Student: The target is a DinB-like domain-containing protein from Mucorales, possibly just one domain of it: MPSTSADHRSELIYNVADKTLQQMVDLIPRLPDDTTFTKPSVVMQGGTIGKHARHVYDHFHLLFANLAKDPNAEWLVDFDARARNCPMENAREVAIQNYRDIQTKLAQVRDQIPLNTPLTLAATVDPSDDTKVEFSSTFDRELWYCCMHAIHHYASVKAICIENGLQVPHEFGTAPSTVQYEHRQEVSK

The starting design is a 65-residue minibinder: MTEIARIFHYALPRVLLFHASDDEFAKELVALRLEFAKKPDTPGNAAEARRKIREIQEKYKDRMQ

Modelled complex:
């Protein structure tokens, strides 16, 4: 099959999204129990690995929440609409399945939804005002945002793991540009 | 959230996100956070926490990006 610049770009974007989700899928089984998953952190006060995993899931889940509701309506995304106190926060097996469900959804939409599909992002920008501000965006831009949002949460998870004496992969929760820079520095030595 | 907790809440993930040689750096920051978790939330302790974070960052500056 011919490879085009657009095909390569699509491959890179879907691969980073899948790999970002896979990082958590690979990490969770390394935790010794659900107690570790739910233990409140001193280092990241008030946070748990489970809550960070849920925040990452919620962004990916909310990206797709309105996709199929009305094919003639504008695709509306509201990352502030997330549920609270979800079962996946407390059960590693539920969290893994939820992440795998998102990976399956990504594979399904890859052939159905062009990456440049327009969407509207609705956000609360003033905590004292009910008005949602709307921004023009695209599927690929928000998919990448979900990845970087996830990596920021993964950095918090890494800190919690270190607090609990757990080992994590070196690149877990590290930005792709930082990983690239470090590889180039090692080659130059 | 106390001021000390706020300082570390923003500093630790940023450092971990952008620093690849992170076992030593990360362990020092985690240890510092645990040390300051035992201290009262006073302006003097908050200033000391900021100073010590900067010292650790300077120690590892060649490894930060």
């Amino acid at each position: 099959m011919p490879s085009t610049s657009a095909d390569h770009r699509s491959e890179l974007i879907y691969n980073v999204a899948d790999k970002t989700l896979q990082q958590m899928v690979d990490l969770i089984p390394r935790l010794p129990d659900d107690t570790t998953f739910t233990k409140p952190s001193v280092v990241m006060q008030g946070g748990t690995i489970g809550k960070h995993a849920r925040h990452v899931y919620d962004h990916f889940h909310l990206l797709f929440a309105n996709l199929a509701k009305d094919p003639n309506a504008e695709w509306l995304v509201d990352f502030d609409a997330r549920a609270r106190n979800c079962p996946m926060e407390n059960a590693r097996e539920v969290a893994i399945q939820n992440y795998r469900d998102i990976q399956t959804k990504l594979a399904q939409v890859r052939d159905q939804i062009p990456l440049n599909t327009p969407l509207t992002l609705a956000a609360t920008v003033d905590p004292s005002d009910d008005t949602k501000v709307e921004f023009s965006s695209t599927f690929d831009r928000e998919l990448w945002y979900c990845c970087m949002h996830a990596i920021h949460h993964y950095a918090s998870v890494k800190a919690i793991c270190i607090e609990n004496g757990l080992q994590v992969p070196h690149e877990f929760g590290t930005a792709p540009s930082t990983v690239q820079y470090e590889h180039r520095q090692e080659v130059s030595k | 959230m106390t001021e000390i907790a706020r300082i570390f809440h923003y500093a630790l993930p940023r450092v971990l996100l952008f620093h690849a040689s992170d076992d030593e750096f990360a362990k020092e920051l985690v240890a510092l956070r645990l040390e300051f978790a035992k201290k009262p939330d006073t302006p003097g302790n908050a200033a000391e926490a900021r100073r010590k974070i900067r010292e650790i960052q300077e120690k590892y500056k060649d490894r930060m990006q």

How does it sit on the target?

Tutor: All the structures and binding effects here are computed predictions, not laboratory measurements. On binder helix 1, P13 rests on target M44, L16 on target A155 and A159, and L17 on target I151 and H152. Binder L17 and F18 both touch target A175, with L17 adding a backbone hydrogen bond. In the following loop, the A20 backbone bonds to target H170 and E182. On binder helix 2, V30 meets target V43, I162 and E163, while R33 and L34 lie against target V42 and V43.

Student: With that as the template, are L12H and R63K likely to reinforce the interaction?

Tutor: No, they likely undermine it. Binder L12 grazes target V43 and M44, while R63, on helix 3, has no stable contact. The mutant cannot be placed reliably. Polar histidine may suit that greasy patch poorly, but the two mutations cannot be separated.

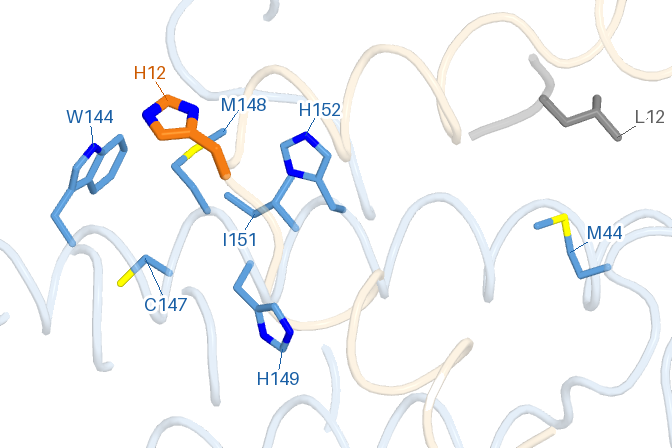
L12H overlaid on the template's pose near target M44, M148 and H152, with the old side chain gray, the new one orange and target residues blue. In every panel, a dashed line is a polar contact in that particular model; the description keeps to bonds found in a majority of the models.

Student: Will R54E let the binder engage the target more strongly?

Tutor: No, it is predicted to engage about as strongly, so the template stays. R54 sits on helix 3 without a lasting target contact, which may be why reversing its charge matters little. The mutant's pose is uncertain, though.

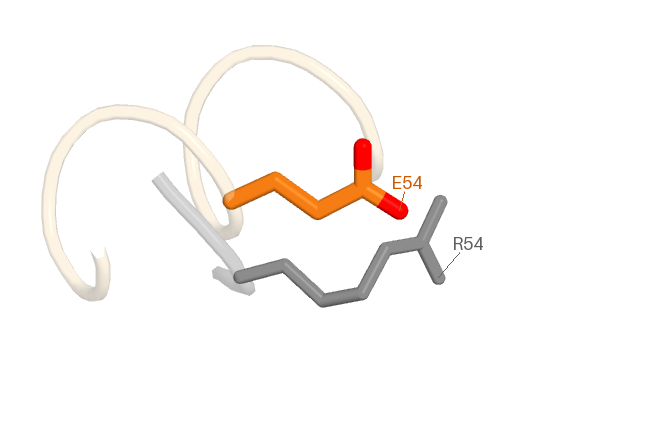
R54E, with no target residue close enough to draw.

Student: What do H19M and V30F do to affinity?

Tutor: They reduce predicted affinity. Binder H19, in the loop, only brushes target T178 and E182, whereas V30 nestles among target V43, I162 and E163. Phenylalanine may be too bulky there, but with no dependable pose and a second mutation present, that is a guess.

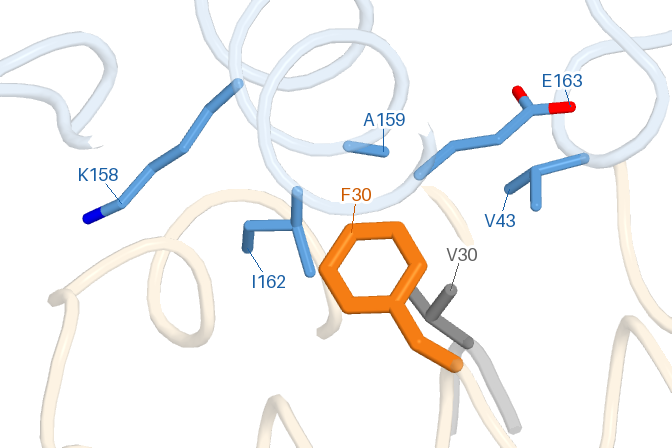
V30F overlaid on the template's pose near target V43, A159, I162 and E163.

Student: Is the interaction likely to be reinforced by R33K and L34V?

Tutor: No, likely undermined. Binder R33 hydrogen-bonds to the backbone of target V42 and leans on V43, and binder L34 covers both valines. The shorter replacements may not reach as well, although the model settles on no trustworthy pose to show it.

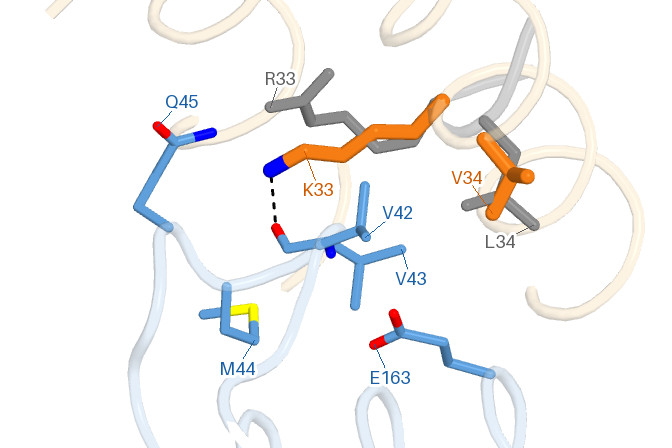
R33K and L34V beside target V42, V43 and E163.

Student: Will P13I make the binder engage more strongly?

Tutor: Yes, more strongly in the prediction, and this mutant becomes the template. I13 keeps proline's contact with target M44, and binder L12 now settles against that methionine too. Isoleucine offers a larger hydrophobic surface and restores the backbone NH that proline lacks, which may steady helix 1.

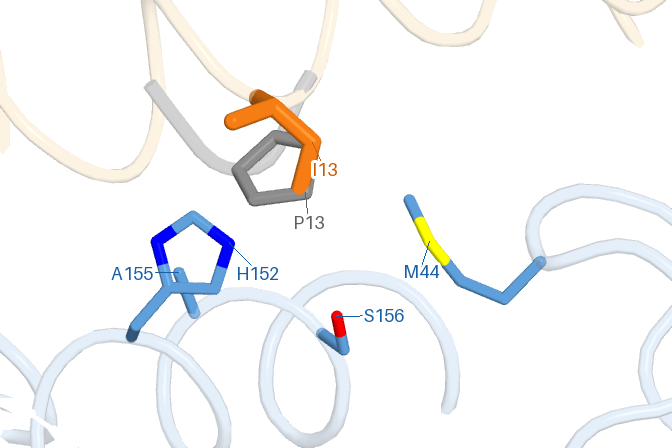
P13I beside target M44, H152, A155 and S156.

Student: What does K27L do to affinity?

Tutor: It lowers the expected affinity. K27, on helix 2, lies against target I162, and the mutant has no reliable placement. Lysine may suit this spot because its long carbon chain can touch isoleucine while its charged tip stays in water.

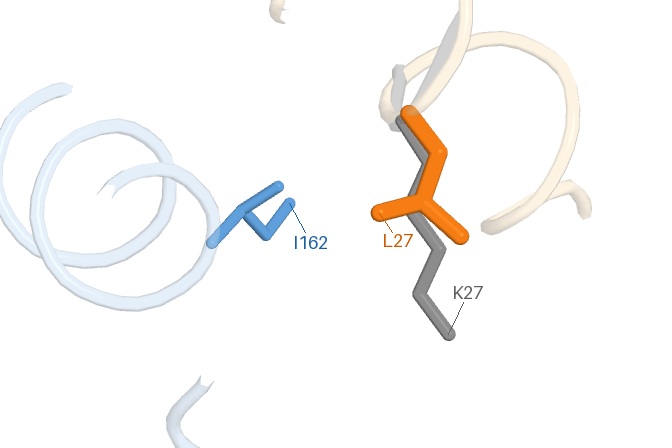
K27L beside target I162.

Student: Are H9Q and H19S likely to reinforce the interaction?

Tutor: Yes, likely reinforced, and both enter the template. On helix 1, H9 only skims target M44, but Q9 presses against it and hydrogen-bonds to the backbone of target Q45. S19, like the histidine, touches the target only lightly. Binder L16 gains a backbone bond to target T174 and binder F18 regains target A175, while binder A20 and L34 lose contact with target T174 and V43, respectively. Glutamine's flexible amide plausibly helps, though serine may contribute.

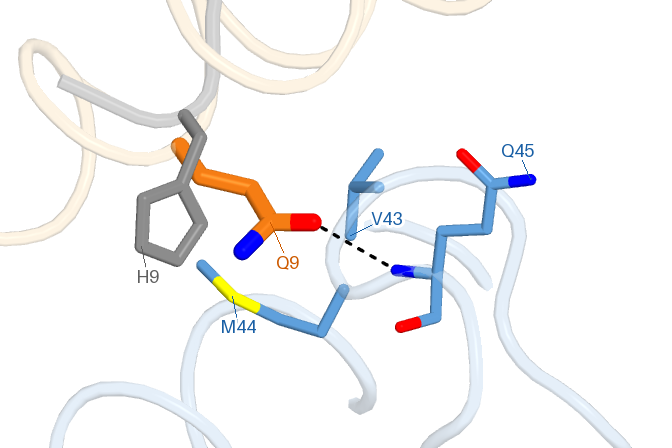
H9Q beside target V43, M44 and Q45.

Student: Will Q9H with I13L give stronger engagement?

Tutor: No, modelled engagement is weaker. Histidine gives up the bond to target Q45 and most contact with M44. Binder L13 keeps target M44 and A155 but misses S156, which I13 reaches. The backbone bonds to target T174 and A175 also disappear. Glutamine's reach and isoleucine's shape may both help seat helix 1.

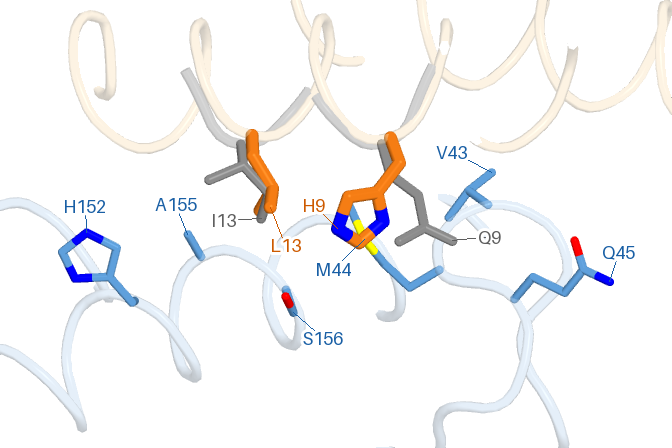
I13L and Q9H near target M44, Q45, A155 and S156.

Student: What happens to affinity with L16A and K52Q?

Tutor: Predicted affinity stays about level, and the template is unchanged. Binder L16 spans target A155, K158 and A159; alanine retains only A155, plus the backbone bond to target T174. Binder I13 loses target A155 and S156, but binder D23 gains target K158, perhaps compensating. Position 52, on helix 3, makes no consistent contact either way.

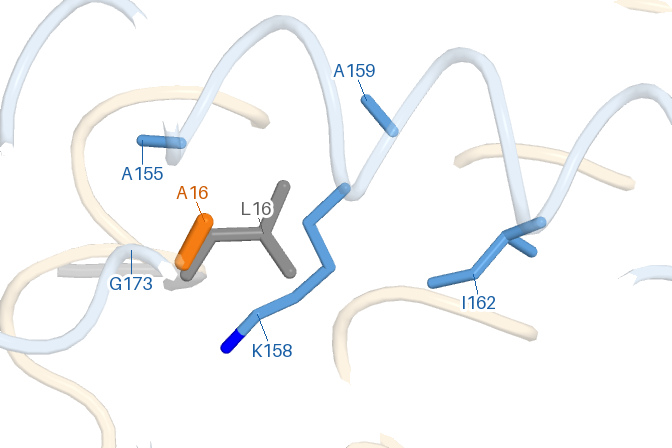
L16A near target A155, K158 and A159.

Student: Is the interaction likely to be reinforced by L12I and V15A?

Tutor: Yes, likely reinforced by a wide margin, and both join the template. On helix 1, I12 touches target M44 as leucine does, and position 15 has no regular contact before or after. The gains appear in the binder's loop: the S19 backbone bonds to target H170, and D23 meets target K158 and H170. Binder V30 loses target V43. A subtle reseating of the helix may position the loop better, but the local contacts don't explain the gain.

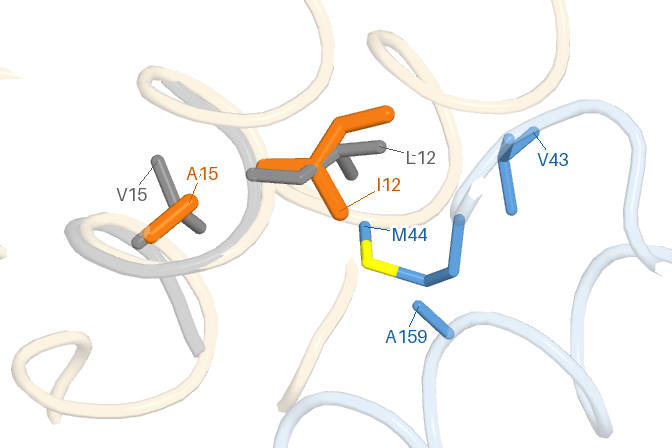
L12I and V15A with target V43, M44 and A159.

Student: Will S19A and V30L let it engage more strongly?

Tutor: No, far less strongly, by the prediction. Binder L30 reaches target V43 and A159, keeping I162 but leaving E163. Binder positions 19 and 21 lose their backbone bonds to target H170, and binder D23 leaves target K158. New contacts from binder A20 and R33 don't make up for it. The larger leucine may shift the binder, or serine's hydroxyl may help shape the loop.

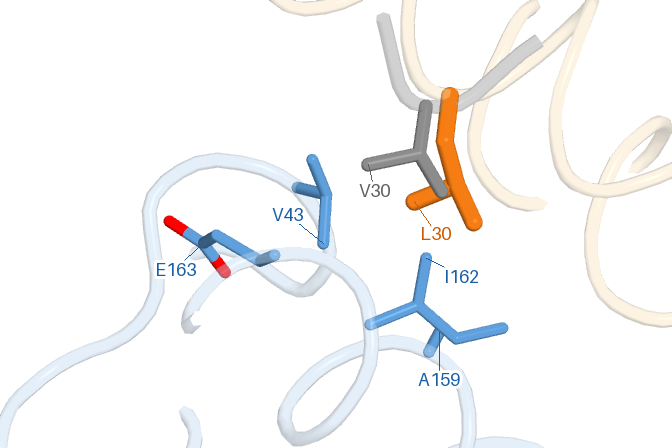
V30L among target V43, A159, I162 and E163.

Student: What do S21T and K27D do to affinity?

Tutor: They sharply reduce computed affinity. The S21 backbone bonds to target H170 and E182, whereas T21 merely grazes them, and D27 scarcely reaches target I162. Binder S19 and D23 also lose their hold on target H170, and D23 on target K158. Threonine's branch may distort the loop, while aspartate lacks lysine's long carbon chain; either could be responsible.

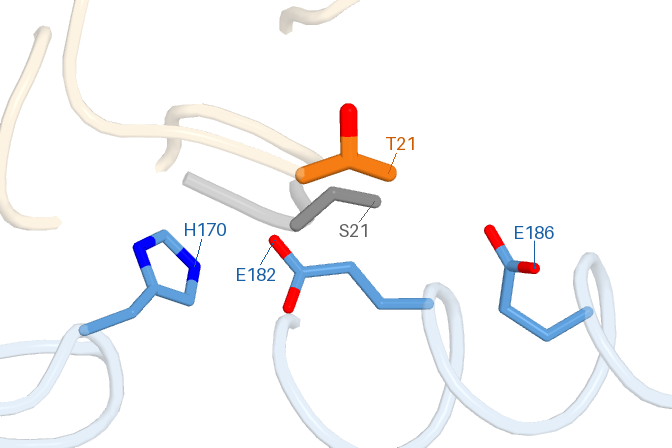
S21T near target H170, E182 and E186.

Student: Are L16A and A46V likely to reinforce the interaction?

Tutor: Yes, likely reinforced, and this becomes the template. Binder A16 keeps target A155 but gives up K158, A159 and the bond to T174, and binder M1 leaves target Q45. Position 46, on helix 3, has no persistent contact in either form, so the contacts don't explain the improvement. Since L16A with K52Q is neutral, the difference may lie in the partner mutation or the changed template.

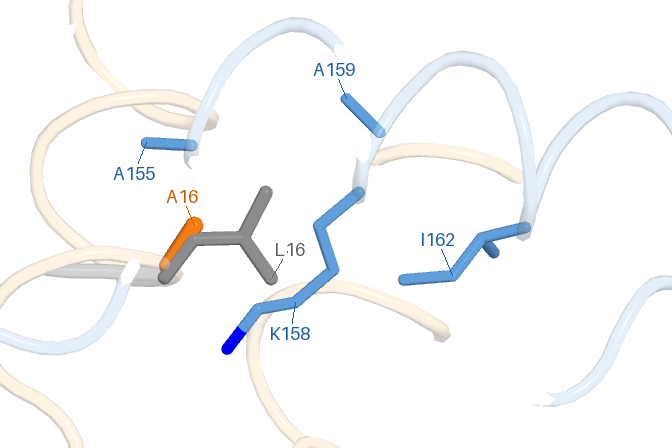
L16A beside target A155, K158, A159 and I162.

Student: Will D23E let the binder engage more strongly?

Tutor: No, it is expected to engage far less strongly. Binder D23 forms a salt bridge with target K158 and a hydrogen bond with H170. E23 loses both and just brushes target V168. Binder S19 and S21 lose their bonds to target H170, and binder A20 leaves target Y181, despite new hydrogen bonds from binder A16 and S21. The charge is unchanged, so one extra methylene probably carries the carboxylate out of position.

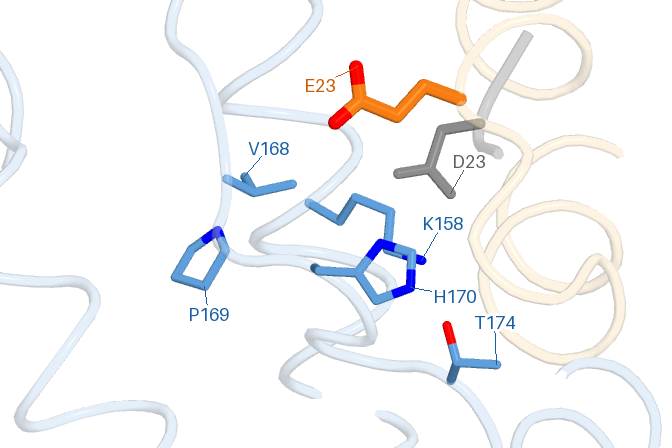
D23E near target K158, V168 and H170.

Student: How do F18T and L34Q affect affinity?

Tutor: They greatly reduce predicted affinity. Binder F18 rests on target A175, while T18 only skims target T178 and E182. Binder L34 covers target V42 and V43, while Q34 just grazes target E163. Binder A20 trades target Y181 for other contacts, and the loop's backbone bonds to target H170 vanish. Both mutations put polar groups where hydrophobic ones fit, a plausible cause, though their shares are unknown.

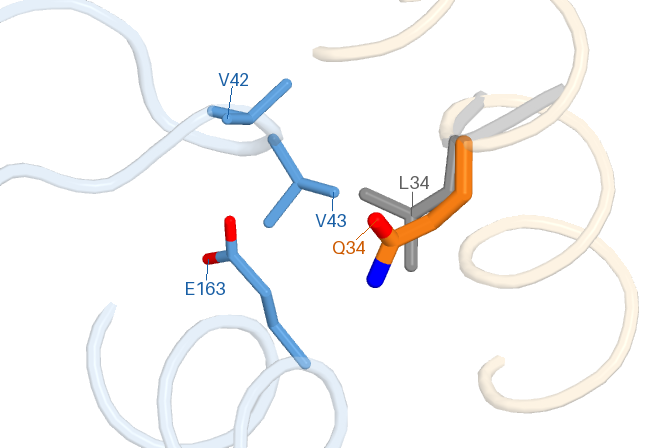
L34Q near target V42, V43 and E163.

Student: Which design comes out best overall?

Tutor: The template carrying H9Q, L12I, P13I, V15A, L16A, H19S and A46V. Its interface is confidently modelled, and it is predicted to bind far better than the start: MTEIARIFQYAIIRAALFSASDDEFAKELVALRLEFAKKPDTPGNVAEARRKIREIQEKYKDRMQ

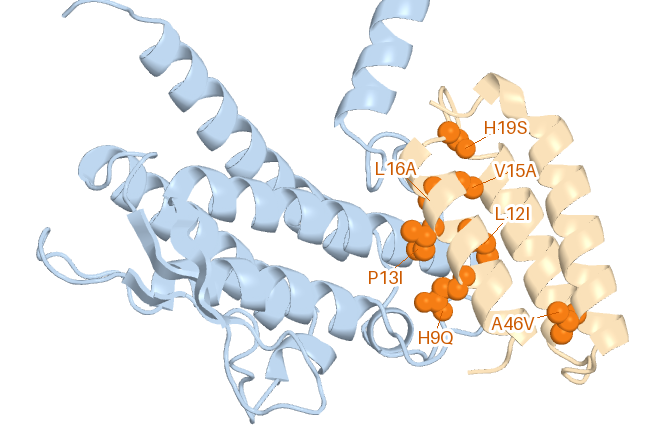
The final complex, with the target pale blue, the binder pale orange and side chains that differ from the start as orange spheres.

Student: So what does this target want from a binder?

Tutor: The predictions favor two largely hydrophobic helix faces joined by a precisely fitted polar loop. On binder helix 1, they favor Q9, I12 and I13 around target M44, L17 against target I151, H152 and A155, and F18 on target A175. Alanine suffices at binder positions 15 and 16.

In the binder's loop, they favor small residues: S19 and S21 with backbones bonded to target H170, A20 against target Y181, and the short acid D23 bridging target K158 and H170. On binder helix 2, they favor long K27 and compact V30 at target I162, with R33 and L34 over target V43.

The clearest thing to avoid is lengthening binder D23, and leucine at 27 also fares worse. Paired mutations argue, less directly, against bulk at binder position 30, branching at 21, shortening at 33 and 34, and polar side chains at 12, 18 or 34. Every large predicted loss comes with broken backbone bonds between the loop and target H170, so the predictions favor keeping that loop seated.